# Substitutions in a nanobody against the Tdi1 C-terminal domain

The surface this nanobody covers combines a few strands, neighbouring helices and their connecting loops, with acidic side chains scattered among hydrophobic ones. It belongs to the target, a T6SS immunity protein Tdi1 C-terminal domain-containing protein from Asticcacaulis.

Target sequence: MRDIIQKEWGWLGFEVDQVMAVNAFGNVLFRSLDGQYRRICPEDLLCEPIARDDANYRLVLQDADFQVDWKMERLVEMARDTIGDLHEGYSYCLKLWTPLGGEYAVDNIAQAPTDQVMASAGHVAFHIKDVPNGGQIQLKVVD

Starting nanobody: DVQLQASGGGSVQAGGSLRLSCVASQNVSDFWYTGWYRQVPGSQRERVALISKAKIVYAGSVEGRFTISRDNAKNSIYLQMNNLKPEDSAVYYCRAANVNSYWGQGTQVTVSS

Folding the sequences together gives this model.
Amino acid sequence: MRDIIQKEWGWLGFEVDQVMAVNAFGNVLFRSLDGQYRRICPEDLLCEPIARDDANYRLVLQDADFQVDWKMERLVEMARDTIGDLHEGYSYCLKLWTPLGGEYAVDNIAQAPTDQVMASAGHVAFHIKDVPNGGQIQLKVVD
Amino acid sequence: DVQLQASGGGSVQAGGSLRLSCVASQNVSDFWYTGWYRQVPGSQRERVALISKAKIVYAGSVEGRFTISRDNAKNSIYLQMNNLKPEDSAVYYCRAANVNSYWGQGTQVTVSS
């Protein structure tokens, strides 16, 4: 996991120190070498800081609302009811990412190996980072 | 420093509707999540609704009656409250959080039988 995050998401300008946690949707909490803590949400093609240092991170983990957002229990229940339990080493994911117009809906749920979920999201996020309206891609069609 | 200004509270009869608004002093897109919370005197503050990008969670007691939304252009979050019940009476607070957590001052909602 650490090496995949560095390879596919490191273009954001961080260096990965340690992976702290992974959830059922392949979201990852990790510490970067600058002492900040970050969350990757592959389904949203998103990597954002969630704590500025160790002390702040401990407070964030104690926050009940953070835990609700982190566990994603209602989305996990929907996913399990739709496509069954996760295979070992797998995470739930969206067939179409939310910036590209995907919705949190039963017809958009899949599962795949967690490393693949992380790598694919990082790759796509890099290639669309400069595209306006993140949920739409304008392609030139050659006749 | 972030300022959150909550408004839209008031008194209504049971079955009525209210819309709460919370205006932030900076872009609401800068926050990991935003939400609405309520507190009755002598009780702990409880989460009513939470929105993080497109992920929305409601308290079971309000699901189907309340709707949270964001308007990034107006730096605002909203709570549409329909079919109000006396047990919904409380002070309602908005919250916005990233590496820091910020709270609005609260707005009173009173629902009479």

Numbering is sequential along each chain, with no antibody scheme applied. Every structure and binding outcome here is computed, not measured. Each design is made from, and compared with, the best so far, called the template.

## 1. Y33F

Binder Y33, in CDR1, rests against target D65 and F66. What happens when it loses its hydroxyl in Y33F?

Predicted affinity rises greatly, and this design becomes the template. F33 keeps both contacts and adds target D69, while binder W32 gains target F66. The site probably suits a plain aromatic ring, which packs without the cost of burying a polar group.

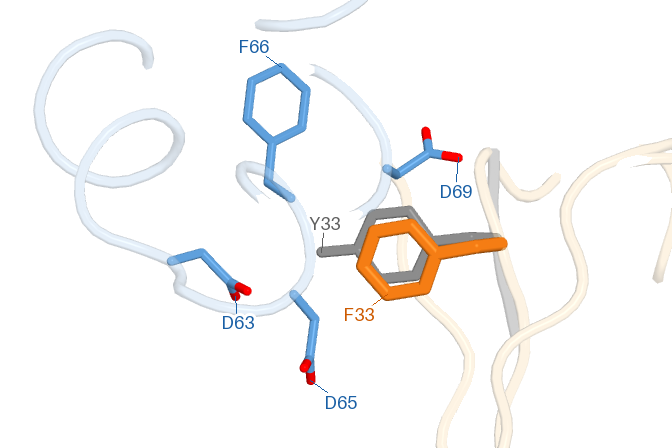
Y33F with target D63, D65, F66 and D69; in the close-ups, the old side chain is gray, the new one orange and the target's residues blue. Dashes in these pictures mark polar contacts in a single prediction; a bond that most other predictions lack is treated as absent in the text.

## 2. S52G

In CDR2, binder S52 hydrogen-bonds to target D69. How does S52G, which removes the side chain, fare?

It is strongly disfavored by the calculation and is dropped. The binder shifts, leaving G52 just grazing target P99. Binder F33 loses target D69, and binder L50 loses target D65 and V68. Glycine may leave the loop too flexible or poorly supported.

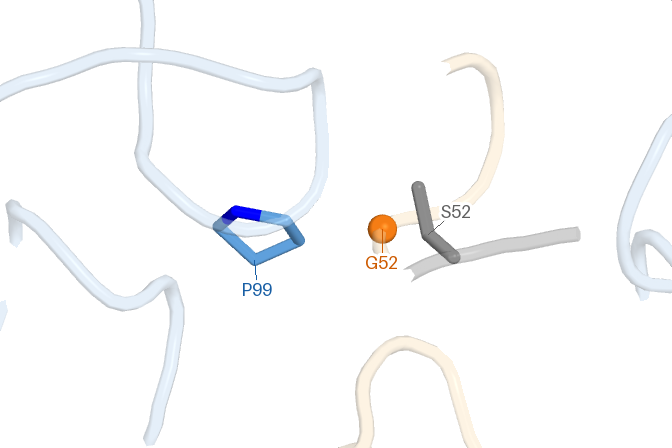
S52G with target P99, the old binder laid onto the new pose.

## 3. K55I

Binder K55, in CDR2, forms salt bridges with target E43 and D44 and touches M72, L75 and Y104, but lies near the like-charged target R39. What does K55I do?

The design is predicted to bind more tightly and becomes the template. I55 packs against target V68, D69 and M72, while binder N100 loses a hydrogen bond to target R52. Removing a charge from beside R39 and nonpolar surface may outweigh the lost salt bridges.

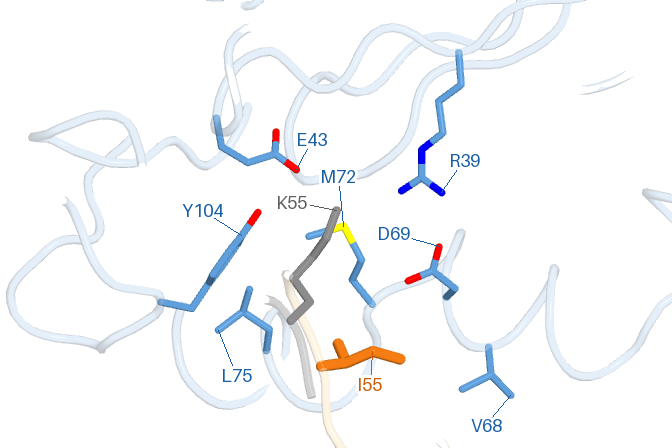
K55I with target R39, E43, V68, D69, M72, L75 and Y104.

## 4. S52H

What if S52H puts a ring in place of the binder serine that hydrogen-bonds to target D69?

Predicted affinity falls sharply, so serine stays. The calculation finds no reliable placement for the binder. Histidine is plausibly too bulky here, though there are no dependable contacts to confirm it.

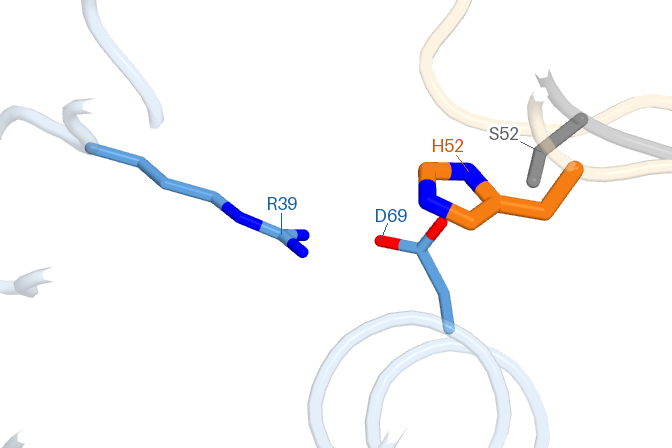
S52H with target R39 and D69.

## 5. A54H

Binder A54, in CDR2, touches target Y104. How does the larger, polar side chain of A54H compare?

The prediction is essentially unchanged, and the template keeps alanine. H54 meets target C41 and M72 and hydrogen-bonds to E43 and D44. The new bonds may only repay the cost of stripping water from these polar groups.

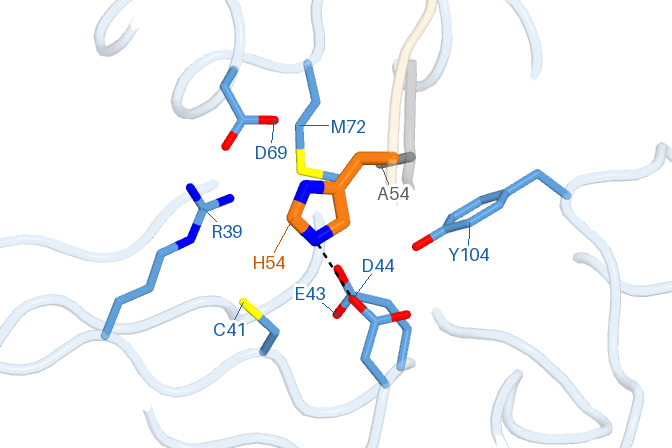
A54H with target R39, C41, E43, D44, D69, M72 and Y104.

## 6. I56E

Binder I56, also in CDR2, only brushes target R74. What comes of adding a negative charge with I56E?

The substitution is predicted to be harmless but brings no gain, and is not kept. E56 makes no lasting contact with the target, so the position probably lies too far out to matter.

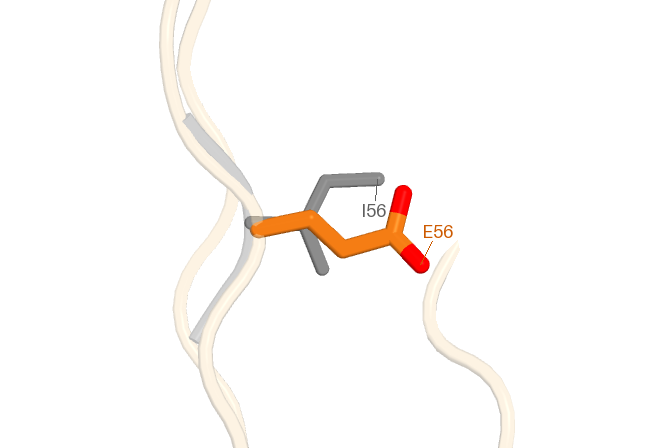
I56E, with no target residue close enough to be drawn.

## 7. S52T

S52T adds a methyl group to binder S52, the hydrogen-bond partner of target D69. What follows?

The design comes out level in the prediction, and serine remains. T52 packs against D69 without the hydrogen bond. Binder K53 gains a salt bridge with target D44, while binder E63 loses one with target R74. Since glycine and histidine both fare badly, a small side chain seems more important here than the bond itself.

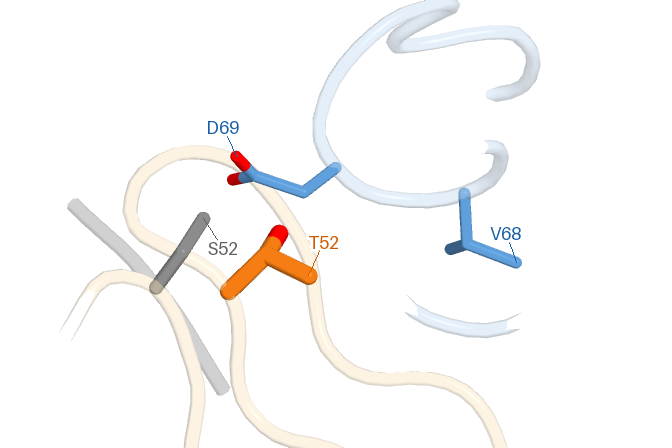
S52T with target V68 and D69.

## 8. F33Q/I55L

Binder F33 contacts target D65, F66 and D69, and binder I55 contacts target V68, D69 and M72. What is the effect of F33Q/I55L?

The pair is predicted to be very harmful and is discarded. No trustworthy binding arrangement emerges. Losing the aromatic ring is a chemically plausible cause, but the two substitutions cannot be separated.

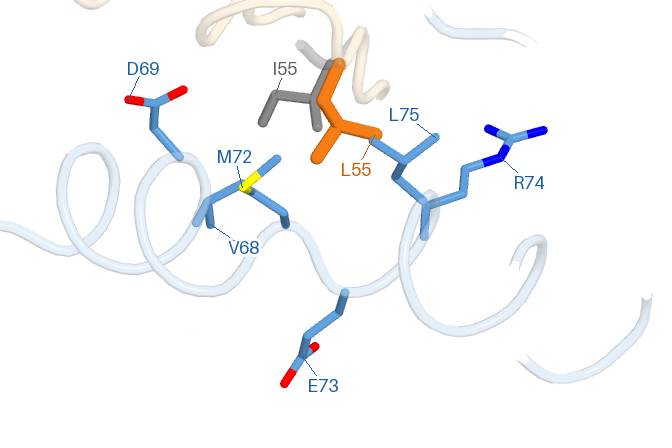
I55L with target V68, D69, M72, E73, R74 and L75, the variant laid onto the earlier design's pose.

## 9. A54V/V57I

In CDR2, binder A54 touches target Y104 and binder V57 touches target V68. What happens when A54V/V57I enlarges both?

This design comes out far behind in the prediction, and the template stands. Both contacts survive and V54 adds target M72, although binder I55 loses M72 and binder E63 loses its salt bridge to target R74. The contacts do not explain so large a drop or single out either substitution.

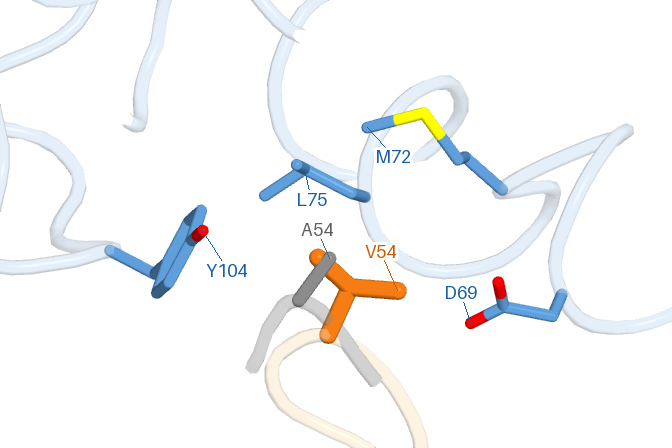
A54V with target D69, M72, L75 and Y104.

## 10. K53R/N100D

Binder K53, in CDR2, lightly touches target D44, L46 and Y104, and binder N100, in CDR3, grazes target R52. How does K53R/N100D perform?

It is favored by the calculation and becomes the template. R53 forms salt bridges with target D44 and E48, and D100 forms one with target R52. Binder V99 also gains a backbone hydrogen bond to target N56. Matching charges at both sites is the likely reason, though each one's share is unknown.

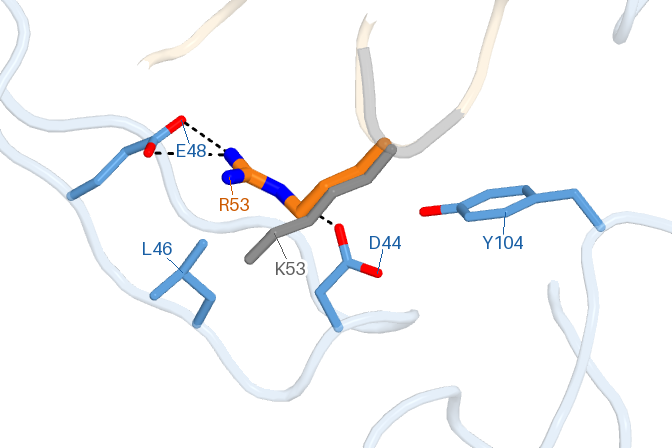
K53R with target D44, L46, E48 and Y104.

## 11. I55S

Binder I55 lies against target V68, D69 and M72. What does shrinking it with I55S do?

Predicted affinity holds steady, and isoleucine is retained. S55 makes only slight contact with M72, while binder V99 picks up target R52. This suggests that the gain from K55I owes more to removing lysine than to isoleucine's packing.

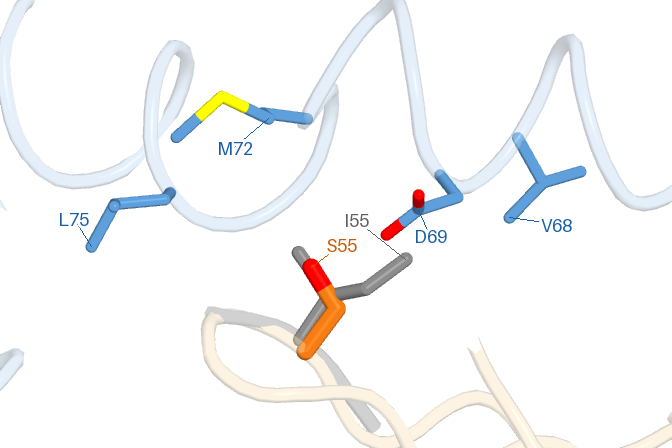
I55S with target V68, D69, M72 and L75.

## 12. D100E

Binder D100 pairs with target R52. How does D100E, one carbon longer, compare?

The calculation has no clear preference, so aspartate stays. E100 keeps the salt bridge, although binder V99 loses its backbone hydrogen bond to target N56. The flexible arginine can apparently accommodate either acid.

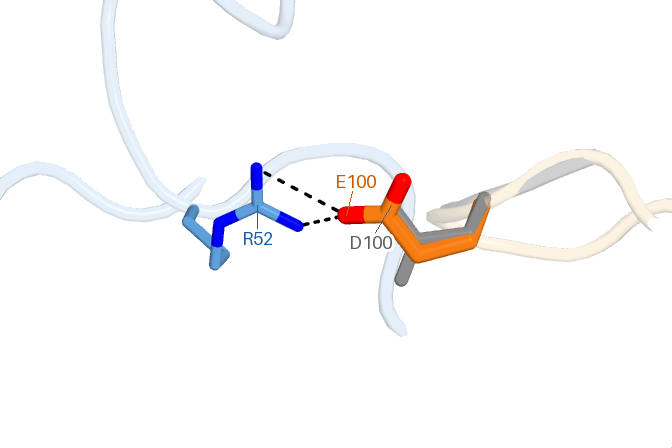
D100E with target R52.

## 13. L50Y/R53V

In CDR2, binder L50 packs against target D65 and V68, while binder R53 pairs with target D44 and E48. What results from L50Y/R53V?

The design is predicted to bind far more weakly and is set aside. Its position on the target is uncertain. Tyrosine may crowd the interface and valine cannot form salt bridges, but neither effect is isolated.

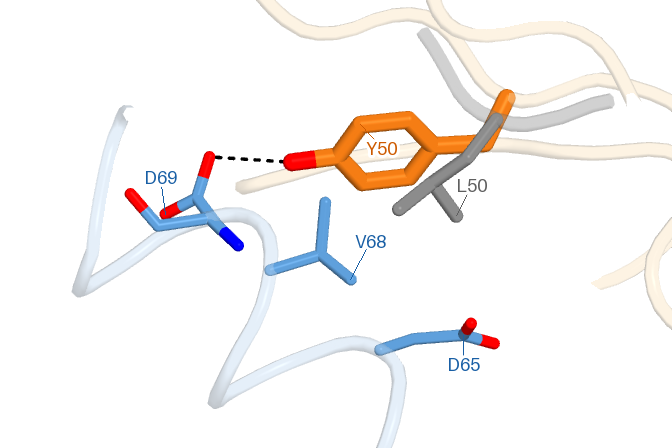
L50Y with target D65, V68 and D69.

## 14. R95Y

Binder R95, in CDR3, forms salt bridges with target D63 and D65. What happens with R95Y?

The substitution is predicted to be severely harmful, so arginine stays. The model no longer settles on a convincing complex. A neutral ring cannot balance two carboxylates, which suggests that this charge anchors the binder.

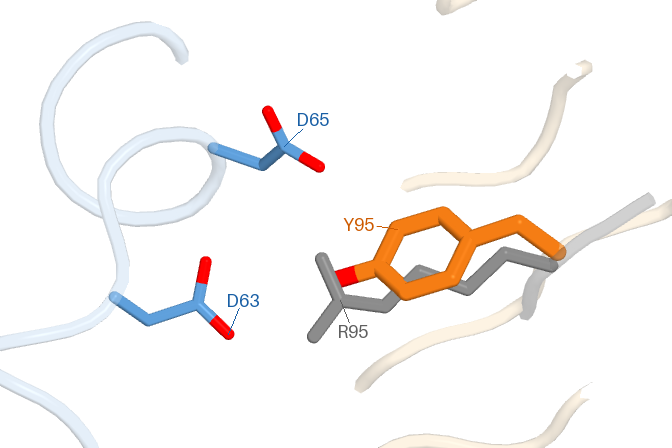
R95Y with target D63 and D65, the variant laid onto the earlier design's pose.

## 15. R53S

Binder R53 reaches both target D44 and E48. How does R53S fare?

Predicted affinity falls, and the template keeps arginine. S53 manages a hydrogen bond to D44, but both salt bridges are gone. Because this substitution is made alone, it supports a contribution from the long, positive side chain.

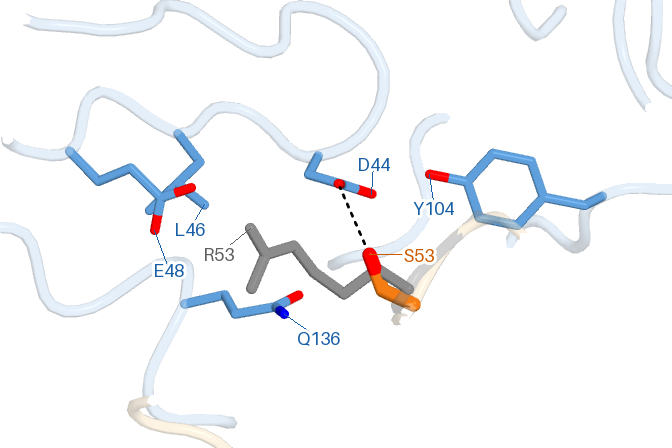
R53S with target D44, L46, E48, Y104 and Q136.

## 16. S52T

Binder S52 still hydrogen-bonds to target D69. What does S52T do in a template that now carries K53R/N100D?

Again the calculation finds little difference, and serine is kept. T52 packs against D69, while binder W32 loses target E48 and P49, and binder R53 loses its bridge to target D44. Threonine seems small enough to fit, though the contacts do not explain why these losses cost so little.

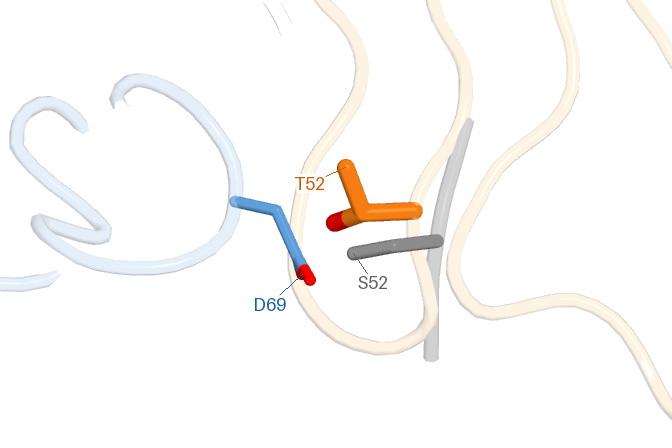
S52T with target D69.

## 17. V99W

Binder V99, in CDR3, touches target P49 and I50 and makes a backbone hydrogen bond to target N56. What does the large ring of V99W bring?

The design comes out behind in the prediction and is not adopted. W99 keeps those contacts and adds target A51 and R52, but binder W32 loses its packing with target E48 and its hydrogen bond to the backbone of target P49. The new ring may gain its contacts by displacing W32.

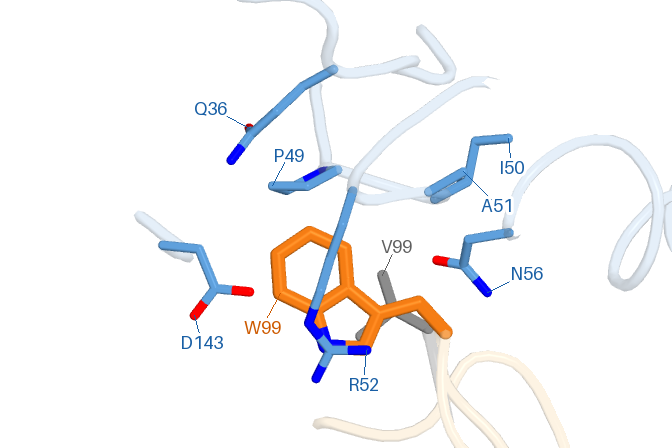
V99W with target Q36, P49, I50, A51, R52, N56 and D143.

## What this target wants from a binder

The best design overall is design 10, carrying Y33F/K53R/K55I/N100D. It is predicted to bind far more tightly than the starting nanobody, with a confidently modelled interface.

Final nanobody: DVQLQASGGGSVQAGGSLRLSCVASQNVSDFWFTGWYRQVPGSQRERVALISRAIIVYAGSVEGRFTISRDNAKNSIYLQMNNLKPEDSAVYYCRAANVDSYWGQGTQVTVSS

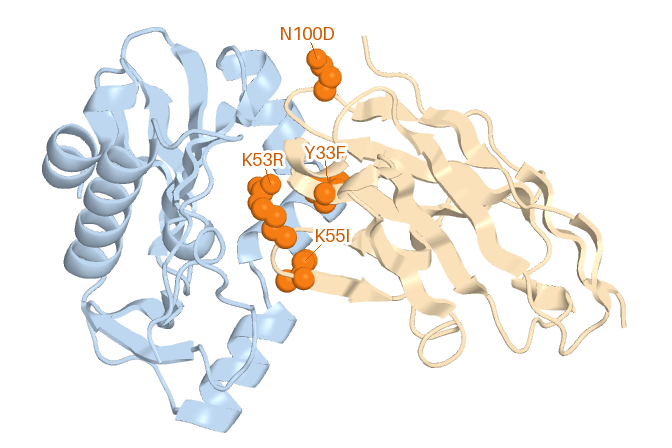
The whole final complex, with the target pale blue, the binder pale orange and the side chains that differ from the start as orange spheres.

The predictions favor an aromatic centre flanked by matched charges. Binder position 33 does best with phenylalanine against target D65, F66 and D69. Binder R95 should stay opposite target D63 and D65, and arginine suits binder position 53, facing target D44 and E48. Either acid at binder position 100 pairs with target R52, though its benefit is never tested alone.

Binder position 52 calls for serine or threonine beside target D69, and position 55 accepts the uncharged isoleucine or serine. Binder W32, Y37, R47 and L50 complete the modelled core, but none is varied by itself.

The calculations argue against glycine or histidine at binder position 52, lysine at 55, tryptophan at 99, and removing the positive charge at 53 or 95. Extra contacts alone, as with binder H54 or W99, do not guarantee a better prediction.